# Shaping a helical minibinder against a haloacid dehalogenase

The target is a 2-haloalkanoic acid dehalogenase from Vibrionaceae, a type of enzyme that removes halogens from small organic acids. Its binding site is mostly helical, mixing aromatic and aliphatic side chains with polar and charged ones, and extends into neighbouring loops.

Target sequence: MIIPSDTFWVFDLDDTLYKERDYQLSGFDAVANLVQKTFHVDVVDVIQSAQRGNCNVLDSVCSFLDAPSSVKESLLWCYRLHTPNICLDIAARDALDYVGLHSSGISILTDGRAFSQRSKVNALGLQDYSLYISEEWGETKPAPGRFQAIMDANPNICSFVYVGDNIKKDFVTPNQMGWVTIGLKDNGRNIHPQHLHNIEPHFLPTVWVDSLEEIKSFIC

The starting binder has 89 residues in three helices: MIKELYDELDEIDEEIEKATDENELLDLIQKKVNALEKLEDKLEEKIEKLEENGEFYDEEYEEAKEQYYEAKMDRKFLKTFLKLYKEER

A model of the two together, with the target as the first chain:
């Protein structure tokens, strides 16, 4: 597969450029710190046990504290507004640098709350890219509005790529719009597993990669 | 009075869910802290009056204690969160 150098590239954020699990761990560390500072109670083991048991972490914290259900909402806002302790994947940094030198441009298109996604972008050093956040657009993938807006902003560009990870929502719309789609294979750390059995072809990416470093071999 | 404070808290929660700006969200959380402090005060007054009347086993007494505990825990978490948030910035 060969992608022209006058292509505009669009990247998903979570589980594509960095692992969303690291954001979750960062947020739960913030919750644990808040509980420690507020009540002098250590909930680190409670959080780790809930994660190992695939239990809702905030429910487990509230149960341990014998806290009313409304406290869960306050802890959730602590999680949502925390300063992320996350890093850009090395392969993602290399791919973004290479694509930046060998393309018509890069944007980030991501689903989530506006302040959470901007906080992630800032923590990852990606603030210079145009950012298309679902909450600010009033829609989520696979809704077409942000993909269409990117094409409208680049009327002289005929080649577009979307890079993502989520079979359920990432690829169907850009596929229908004639984009090339690249799926980053789950190495077991993705929040949303990639189940490939009985998937209609239009939900699948044009190509799968094991690492974003492989993208360089596609660019002419 | 207590009803009015719960109505105020409901309105603040609705605004929080709609807000997308970081500074707006922090201002709304501060407003919620202030409303919770007032609610705590009013619930404490209600509990004290019920206790003065010997009404320790009344459903109203137990409800007021639960409401007070909830408001206090919420306010403590949110106030501490705002303090930590400012220290990181």
């Amino acid at each position: 597969m060969i992608i022209p150098s006058d292509t505009f590239w669009v990247f998903d954020l979570d589980d594509t450029l960095y692992k969303e699990r690291d954001y979750q761990l960062s947020g739960f560390d913030a919750v644990a710190n808040l509980v420690q500072k507020t009540f002098h109670v250590d909930v680190v083991d409670v959080i780790q046990s809930a994660q190992r048991g695939n239990c809702n972490v905030l429910d487990s914290v509230c149960s341990f504290l014998d806290a009313p259900s409304s406290v869960k909402e306050s802890l959730l806002w602590c999680y949502r507004l925390h300063t992320p302790n996350i890093c850009l994947d090395i392969a993602a940094r290399d791919a973004l640098d290479y694509v930046g030198l060998h393309s018509s441009g890069i944007s980030i298109l991501t689903d989530g709350r506006a302040f959470s996604q901007r906080s992630k972008v800032n923590a990852l050093g990606l603030q210079d890219y145009s950012l298309y956040i679902s909450e600010e657009w009033g829609e989520t993938k696979p809704a077409p509005g942000r993909f269409q807006a990117i094409m409208d902003a680049n009327p002289n560009i005929c080649s577009f790529v979307y890079v993502g990870d989520n079979i359920k929502k990432d690829f169907v719309t850009p596929n229908q719009m004639g984009w090339v789609t690249i799926g980053l294979k789950d190495n077991g750390r993705n929040i949303h597993p990639q189940h490939l059995h009985n998937i209609e072809p239009h939900f699948l990416p044009t190509v799968w990669v094991d690492s974003l470093e492989e993208i360089k071999s596609f660019i002419c | 009075m207590i009803k009015e404070l719960y109505d105020e808290l409901d309105e603040i929660d609705e605004e929080i869910e709609k807000a997308t700006d970081e500074n707006e969200l922090l201002d709304l959380i501060q407003k919620k802290v202030n409303a919770l402090e007032k609610l705590e005060d009013k619930l404490e007054e209600k509990i004290e009056k019920l206790e003065e009347n010997g009404e320790f086993y009344d459903e109203e007494y137990e409800e007021a204690k639960e409401q007070y505990y909830e408001a206090k825990m919420d306010r403590k978490f949110l106030k501490t969160f705002l303090k930590l948030y400012k220290e990181e910035r």

All structures and outcomes here are computed predictions, with no experimental measurements behind them. Each mutant is made from, and compared with, the best design so far, called the incumbent.

## The surface around target Trp77 and Leu34

At the outset, the binder's third helix supplies most contacts, while its Ile16 and Leu25, from the first and second helices, rest against target Trp77.

If L25W is tested, it should come out behind the incumbent. The tryptophan keeps the contact with target Trp77 and also reaches target Leu81 and Phe115. Elsewhere, binder Thr80 gains packing against target Thr38, but binder Thr20 and Lys76 lose target Glu135 and Phe39, respectively. The bulky ring may shift how the binder sits, and Leu25 stays.

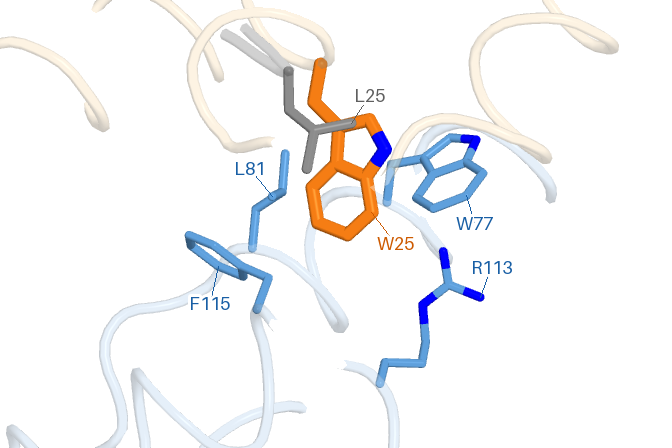
L25W beside target Trp77, Leu81 and Phe115, with the old side chain in gray, the new one in orange and target residues in blue. Each close-up shows one of several predicted models, with close polar atoms joined by dashes; only those that persist from model to model count as bonds in the text.

In this binder, F81L is predicted to boost binding. On the third helix, Phe81 touches target Leu34, Cys78 and Leu81; the leucine keeps Cys78 and trades the other two for target Trp77. A smaller, more flexible hydrophobic group probably fits here more easily than a rigid ring. This mutant becomes the incumbent.

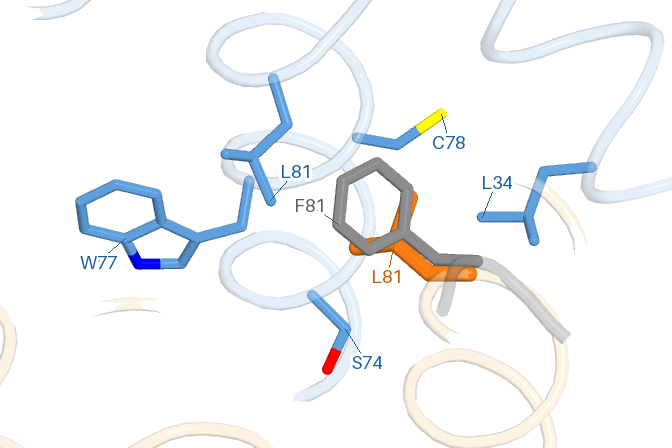
F81L among target Leu34, Trp77, Cys78 and Leu81.

Once T80I is made, the binder is expected to grip the target more loosely than the incumbent does. Binder Thr80 lies against target Leu34 and Lys37 and hydrogen-bonds to target Thr38. Isoleucine retains only the Leu34 contact. Both side chains branch at the beta carbon, so the missing hydroxyl is the likely cost, and threonine stays.

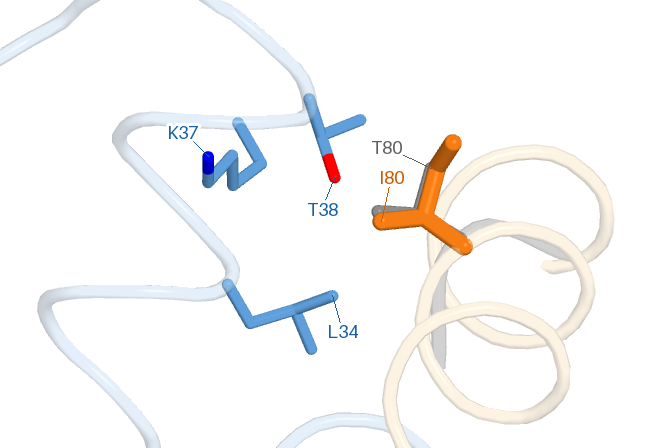
T80I with target Leu34, Lys37 and Thr38.

If L81V is tested, it should fall far behind the incumbent. Binder Leu81 meets target Trp77 and Cys78, but the valine mutant cannot be placed reliably on the target, leaving no contacts to compare. Valine's shorter reach and weaker preference for helices may both contribute.

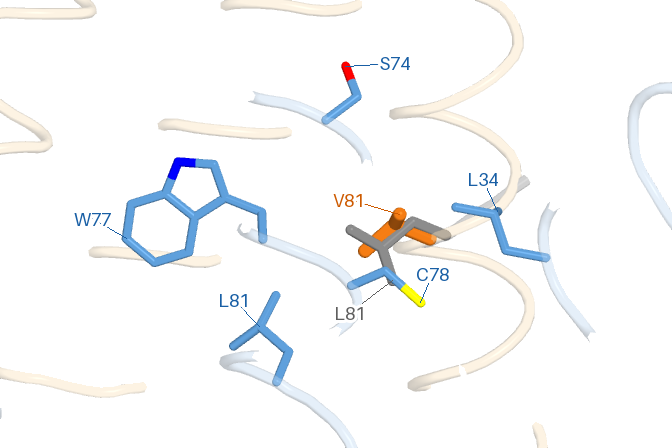
L81V near target Leu34, Trp77 and Cys78.

## The patch at target Phe39 and the adjoining loop

In this binder, F77L strengthens predicted binding. Phe77, on the third helix, occupies a largely hydrophobic patch formed by target Leu34, Val35, Thr38, Phe39, Val71 and Leu75. Leucine keeps most of these, exchanging Val35 for target Ser74, while binder Asp74 and Lys76 lose their packing against target Val71 and Phe39. The patch seems to suit a compact aliphatic group better than a ring, and F77L is carried forward.

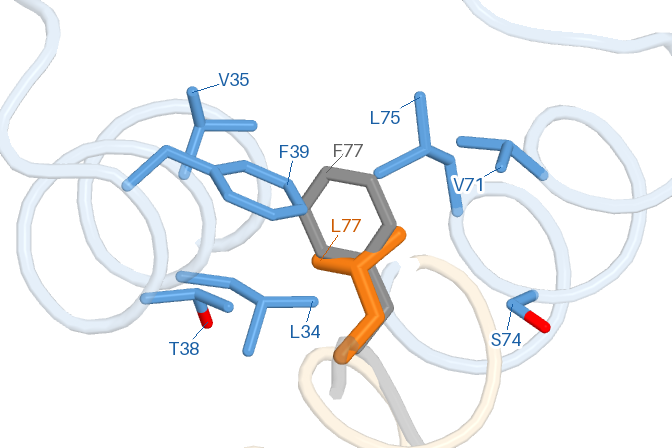
F77L amid target Leu34, Val35, Thr38, Phe39, Val71, Ser74 and Leu75.

Once Y69I is made, the modelled grip is about as tight as the incumbent's. Binder Tyr69 leans on Pro68 in a target loop, whereas isoleucine finds no lasting partner. New hydrogen bonds, from binder Asp74 to target Ser70 and binder Arg89 to target Thr83, may compensate, or the ring may simply contribute little. Tyr69 remains.

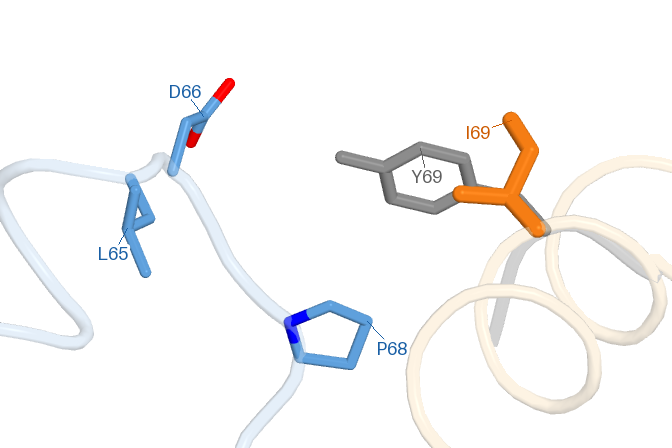
Y69I beside target Leu65, Asp66 and Pro68.

If L77V is tested, it should finish level with the incumbent. Of leucine's target partners, valine keeps only Phe39 and Ser74, while binder Met73 picks up target Pro68. The contacts do not explain why so much lost packing is tolerated. Leu77 stays, but note how differently the same substitution fares at binder positions 77 and 81.

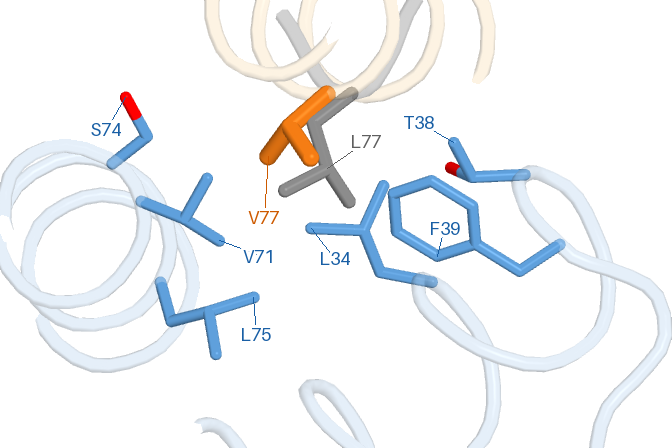
L77V with target Leu34, Phe39, Val71 and Ser74.

In this binder, L77K is predicted to reduce binding sharply. No dependable arrangement of the complex emerges, so the explanation rests on chemistry. Putting lysine in leucine's hydrophobic surroundings would probably strip water from its charge without supplying an opposite charge.

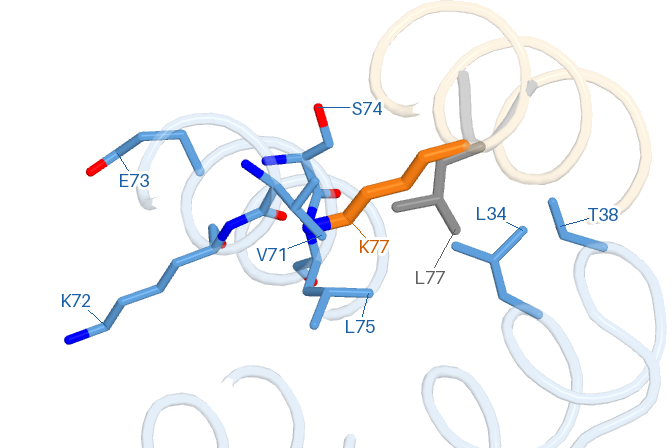
L77K laid onto the earlier design's pose, near target Leu34, Thr38, Val71 and Leu75.

## Target Trp77 and the helix carrying Lys37

Once I16M is made, the binder is expected to hold the target more tightly. Both isoleucine and methionine contact target Trp77 from the first helix, so no new partner explains the gain. Methionine's flexible chain and polarizable sulfur may settle better against the indole ring. This mutant becomes the incumbent.

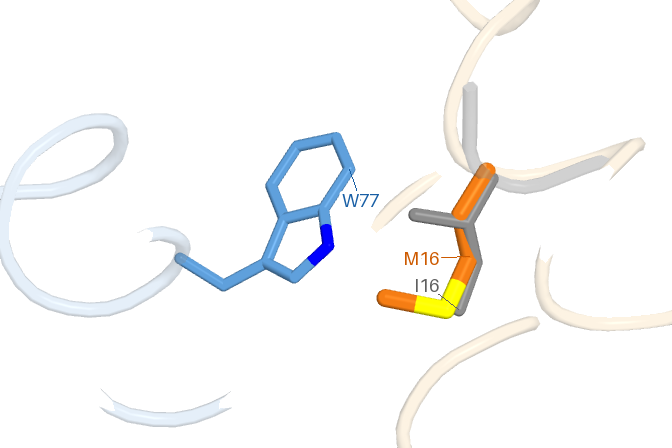
I16M against target Trp77.

If L84A is tested, it should trail the incumbent. Binder Leu84, toward the end of the third helix, covers target Leu34 and Lys37. Alanine only grazes Lys37, and binder Thr80 loses its contact with that lysine too. A methyl group appears too short to cover this surface.

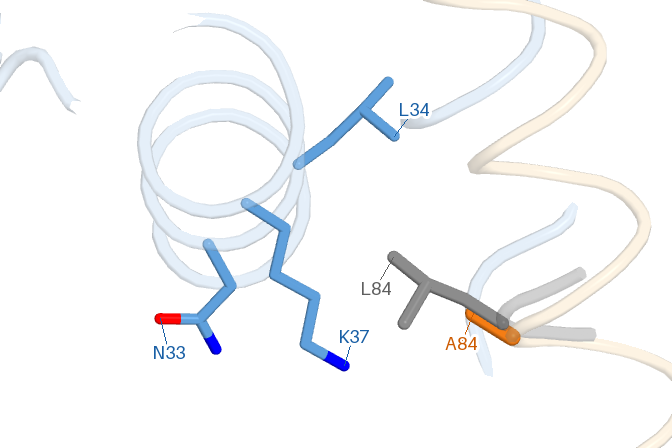
L84A facing target Asn33, Leu34 and Lys37.

In this binder, E22R+L77M+L81V greatly reduces computed binding. On the second helix, Glu22 rests on target Phe115, whereas arginine only brushes it and target Leu81. Binder Met77 keeps leucine's partners except target Val71, and binder Val81 touches target Leu34 as well as the Cys78 that leucine contacts. Binder Leu26 and Tyr85 gain target Leu81 and His82, while binder Thr80 loses target Lys37. L81V is a suspect, given its result alone, but this mutant cannot separate the three effects. None is kept.

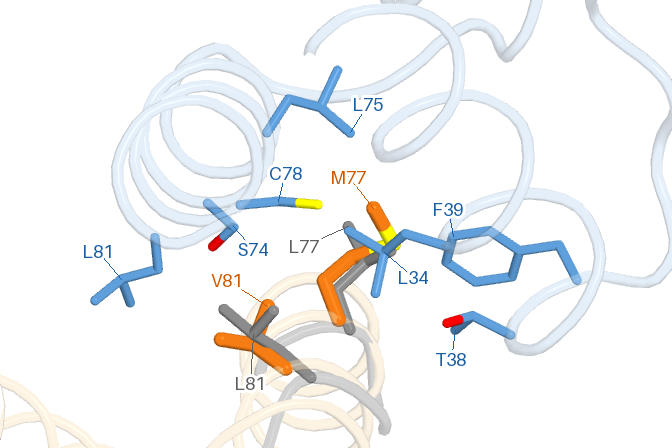
L77M+L81V with target Leu34, Phe39, Leu75 and Cys78.

Once L84N is made, the predicted grip is looser than the incumbent's. Asparagine hydrogen-bonds to target Lys37 but gives up leucine's packing against target Leu34 and Lys37, and binder Thr80 again loses the lysine. Together with the alanine mutant, this suggests that binder position 84 needs hydrophobic bulk, which a hydrogen bond competing with water does not replace.

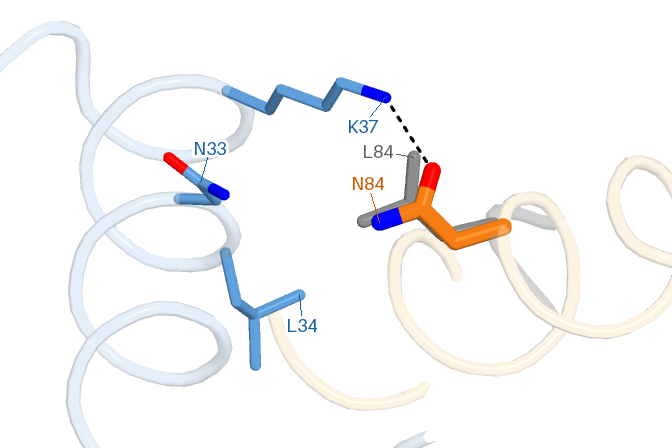
L84N facing target Asn33, Leu34 and Lys37.

## Along the target helix from Ser70 to Leu81

If K32W+D74S+Y85K is tested, it should come out ahead of the incumbent. On the second helix, Lys32 has no stable target contact, whereas tryptophan lies against target Glu73 and Trp77. Binder Asp74 hydrogen-bonds to target Ser74, while its serine replacement only skims target Ser70, Val71 and Ser74. At binder position 85, tyrosine's packing against target Leu81 gives way to a hydrogen bond from lysine to that residue's backbone.

Elsewhere, binder Lys76 regains target Phe39, binder Thr20 and Leu84 lose target Glu135 and Lys37, and binder Asp13 comes near the like-charged target Glu73. Extra burial of target Trp77 could outweigh these costs, but no substitution can be credited alone. All three pass into the incumbent.

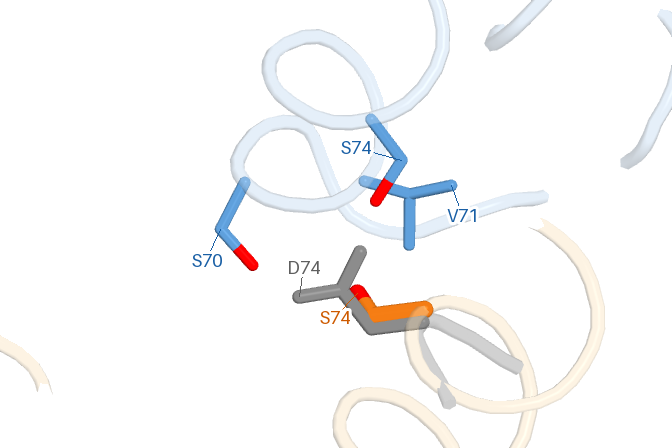
D74S beside target Ser70, Val71 and Ser74.

In this binder, L25I leaves predicted binding essentially unaltered. Leucine and isoleucine both contact target Trp77 and Leu81. The position seems to accept different branching at the same size more readily than tryptophan's bulk. Leu25 is retained.

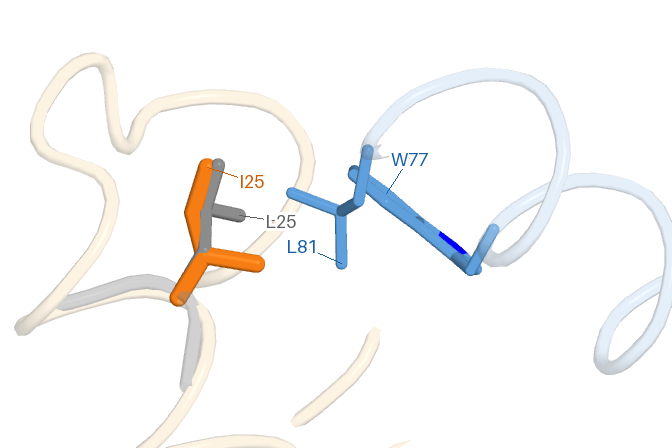
L25I against target Trp77 and Leu81.

## The edges of the interface

Once Y69K is made, the binder is expected to grip about as tightly as the incumbent. Tyr69 here touches target Pro68 and hydrogen-bonds to the backbone of target Asp66. Lysine does both and adds a salt bridge to Asp66, while binder Glu66 also reaches Pro68. Water may screen the new charge pair, and as with isoleucine, the position appears tolerant. Tyrosine stays.

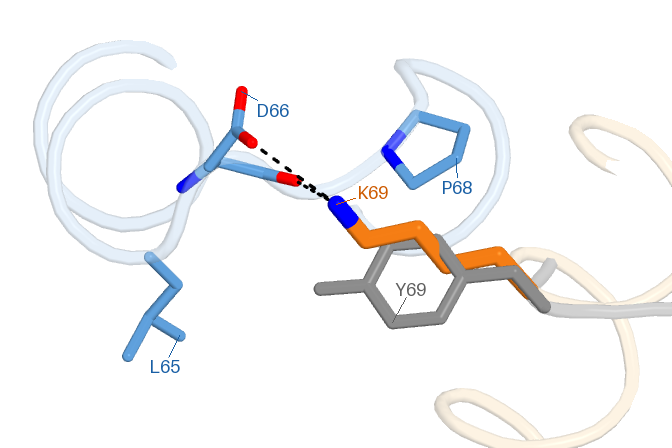
Y69K beside target Leu65, Asp66 and Pro68.

If A19S is tested, it should come out level with the incumbent. In the loop between the binder's first two helices, neither side chain makes a persistent target contact, so the added hydroxyl presumably has little to offer. Ala19 stays.

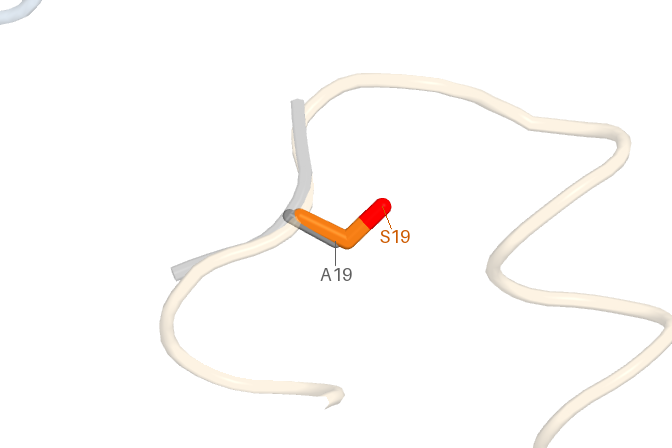
A19S, with no target residue close enough to be drawn.

In this binder, T20Q makes no appreciable difference to modelled binding. Thr20, in the same loop, touches target Ala114, and the longer glutamine also reaches target Glu135. That peripheral contact probably buries too little to matter, and the incumbent stands.

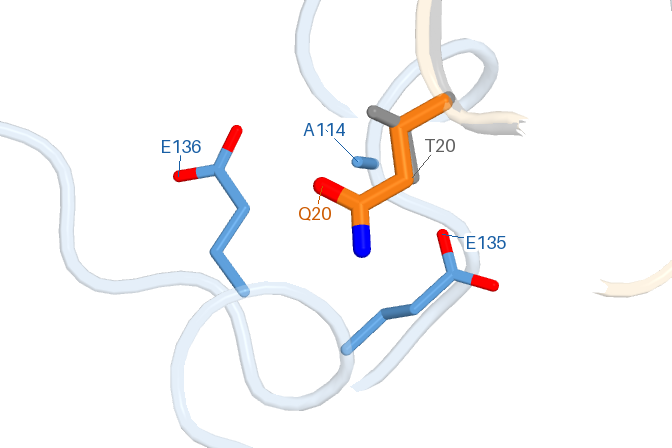
T20Q near target Ala114, Glu135 and Glu136.

## The interface as a whole

The best design carries I16M+K32W+D74S+F77L+F81L+Y85K. It is predicted to bind far better than the starting design, and its interface is modelled with confidence.

Final sequence: MIKELYDELDEIDEEMEKATDENELLDLIQKWVNALEKLEDKLEEKIEKLEENGEFYDEEYEEAKEQYYEAKMSRKLLKTLLKLKKEER

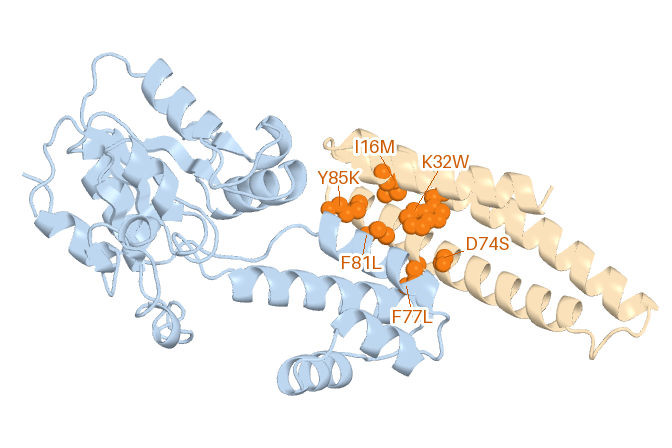
The final complex, with the target in pale blue, the binder in pale orange and side chains that differ from the start as orange spheres.

The predictions favor a third helix that presents medium-sized aliphatic side chains to the target surface around Leu34, Phe39 and Cys78. Binder position 77 takes leucine or valine, position 81 prefers leucine to phenylalanine, and position 84 does best with leucine. Among them, binder Thr80 supplies a hydroxyl for target Thr38.

Around target Trp77, they favor methionine at binder position 16 and leucine or isoleucine at 25. Binder Trp32, Ser74 and Lys85 are supported only as a set, while positions 19, 20 and 69 tolerate the substitutions tried.

The predictions argue most strongly against lysine at binder position 77 and valine at 81, and also against tryptophan at 25, isoleucine at 80, and a small or polar residue at 84. On this target, the fit of a side chain appears to matter more than how many neighbours it touches.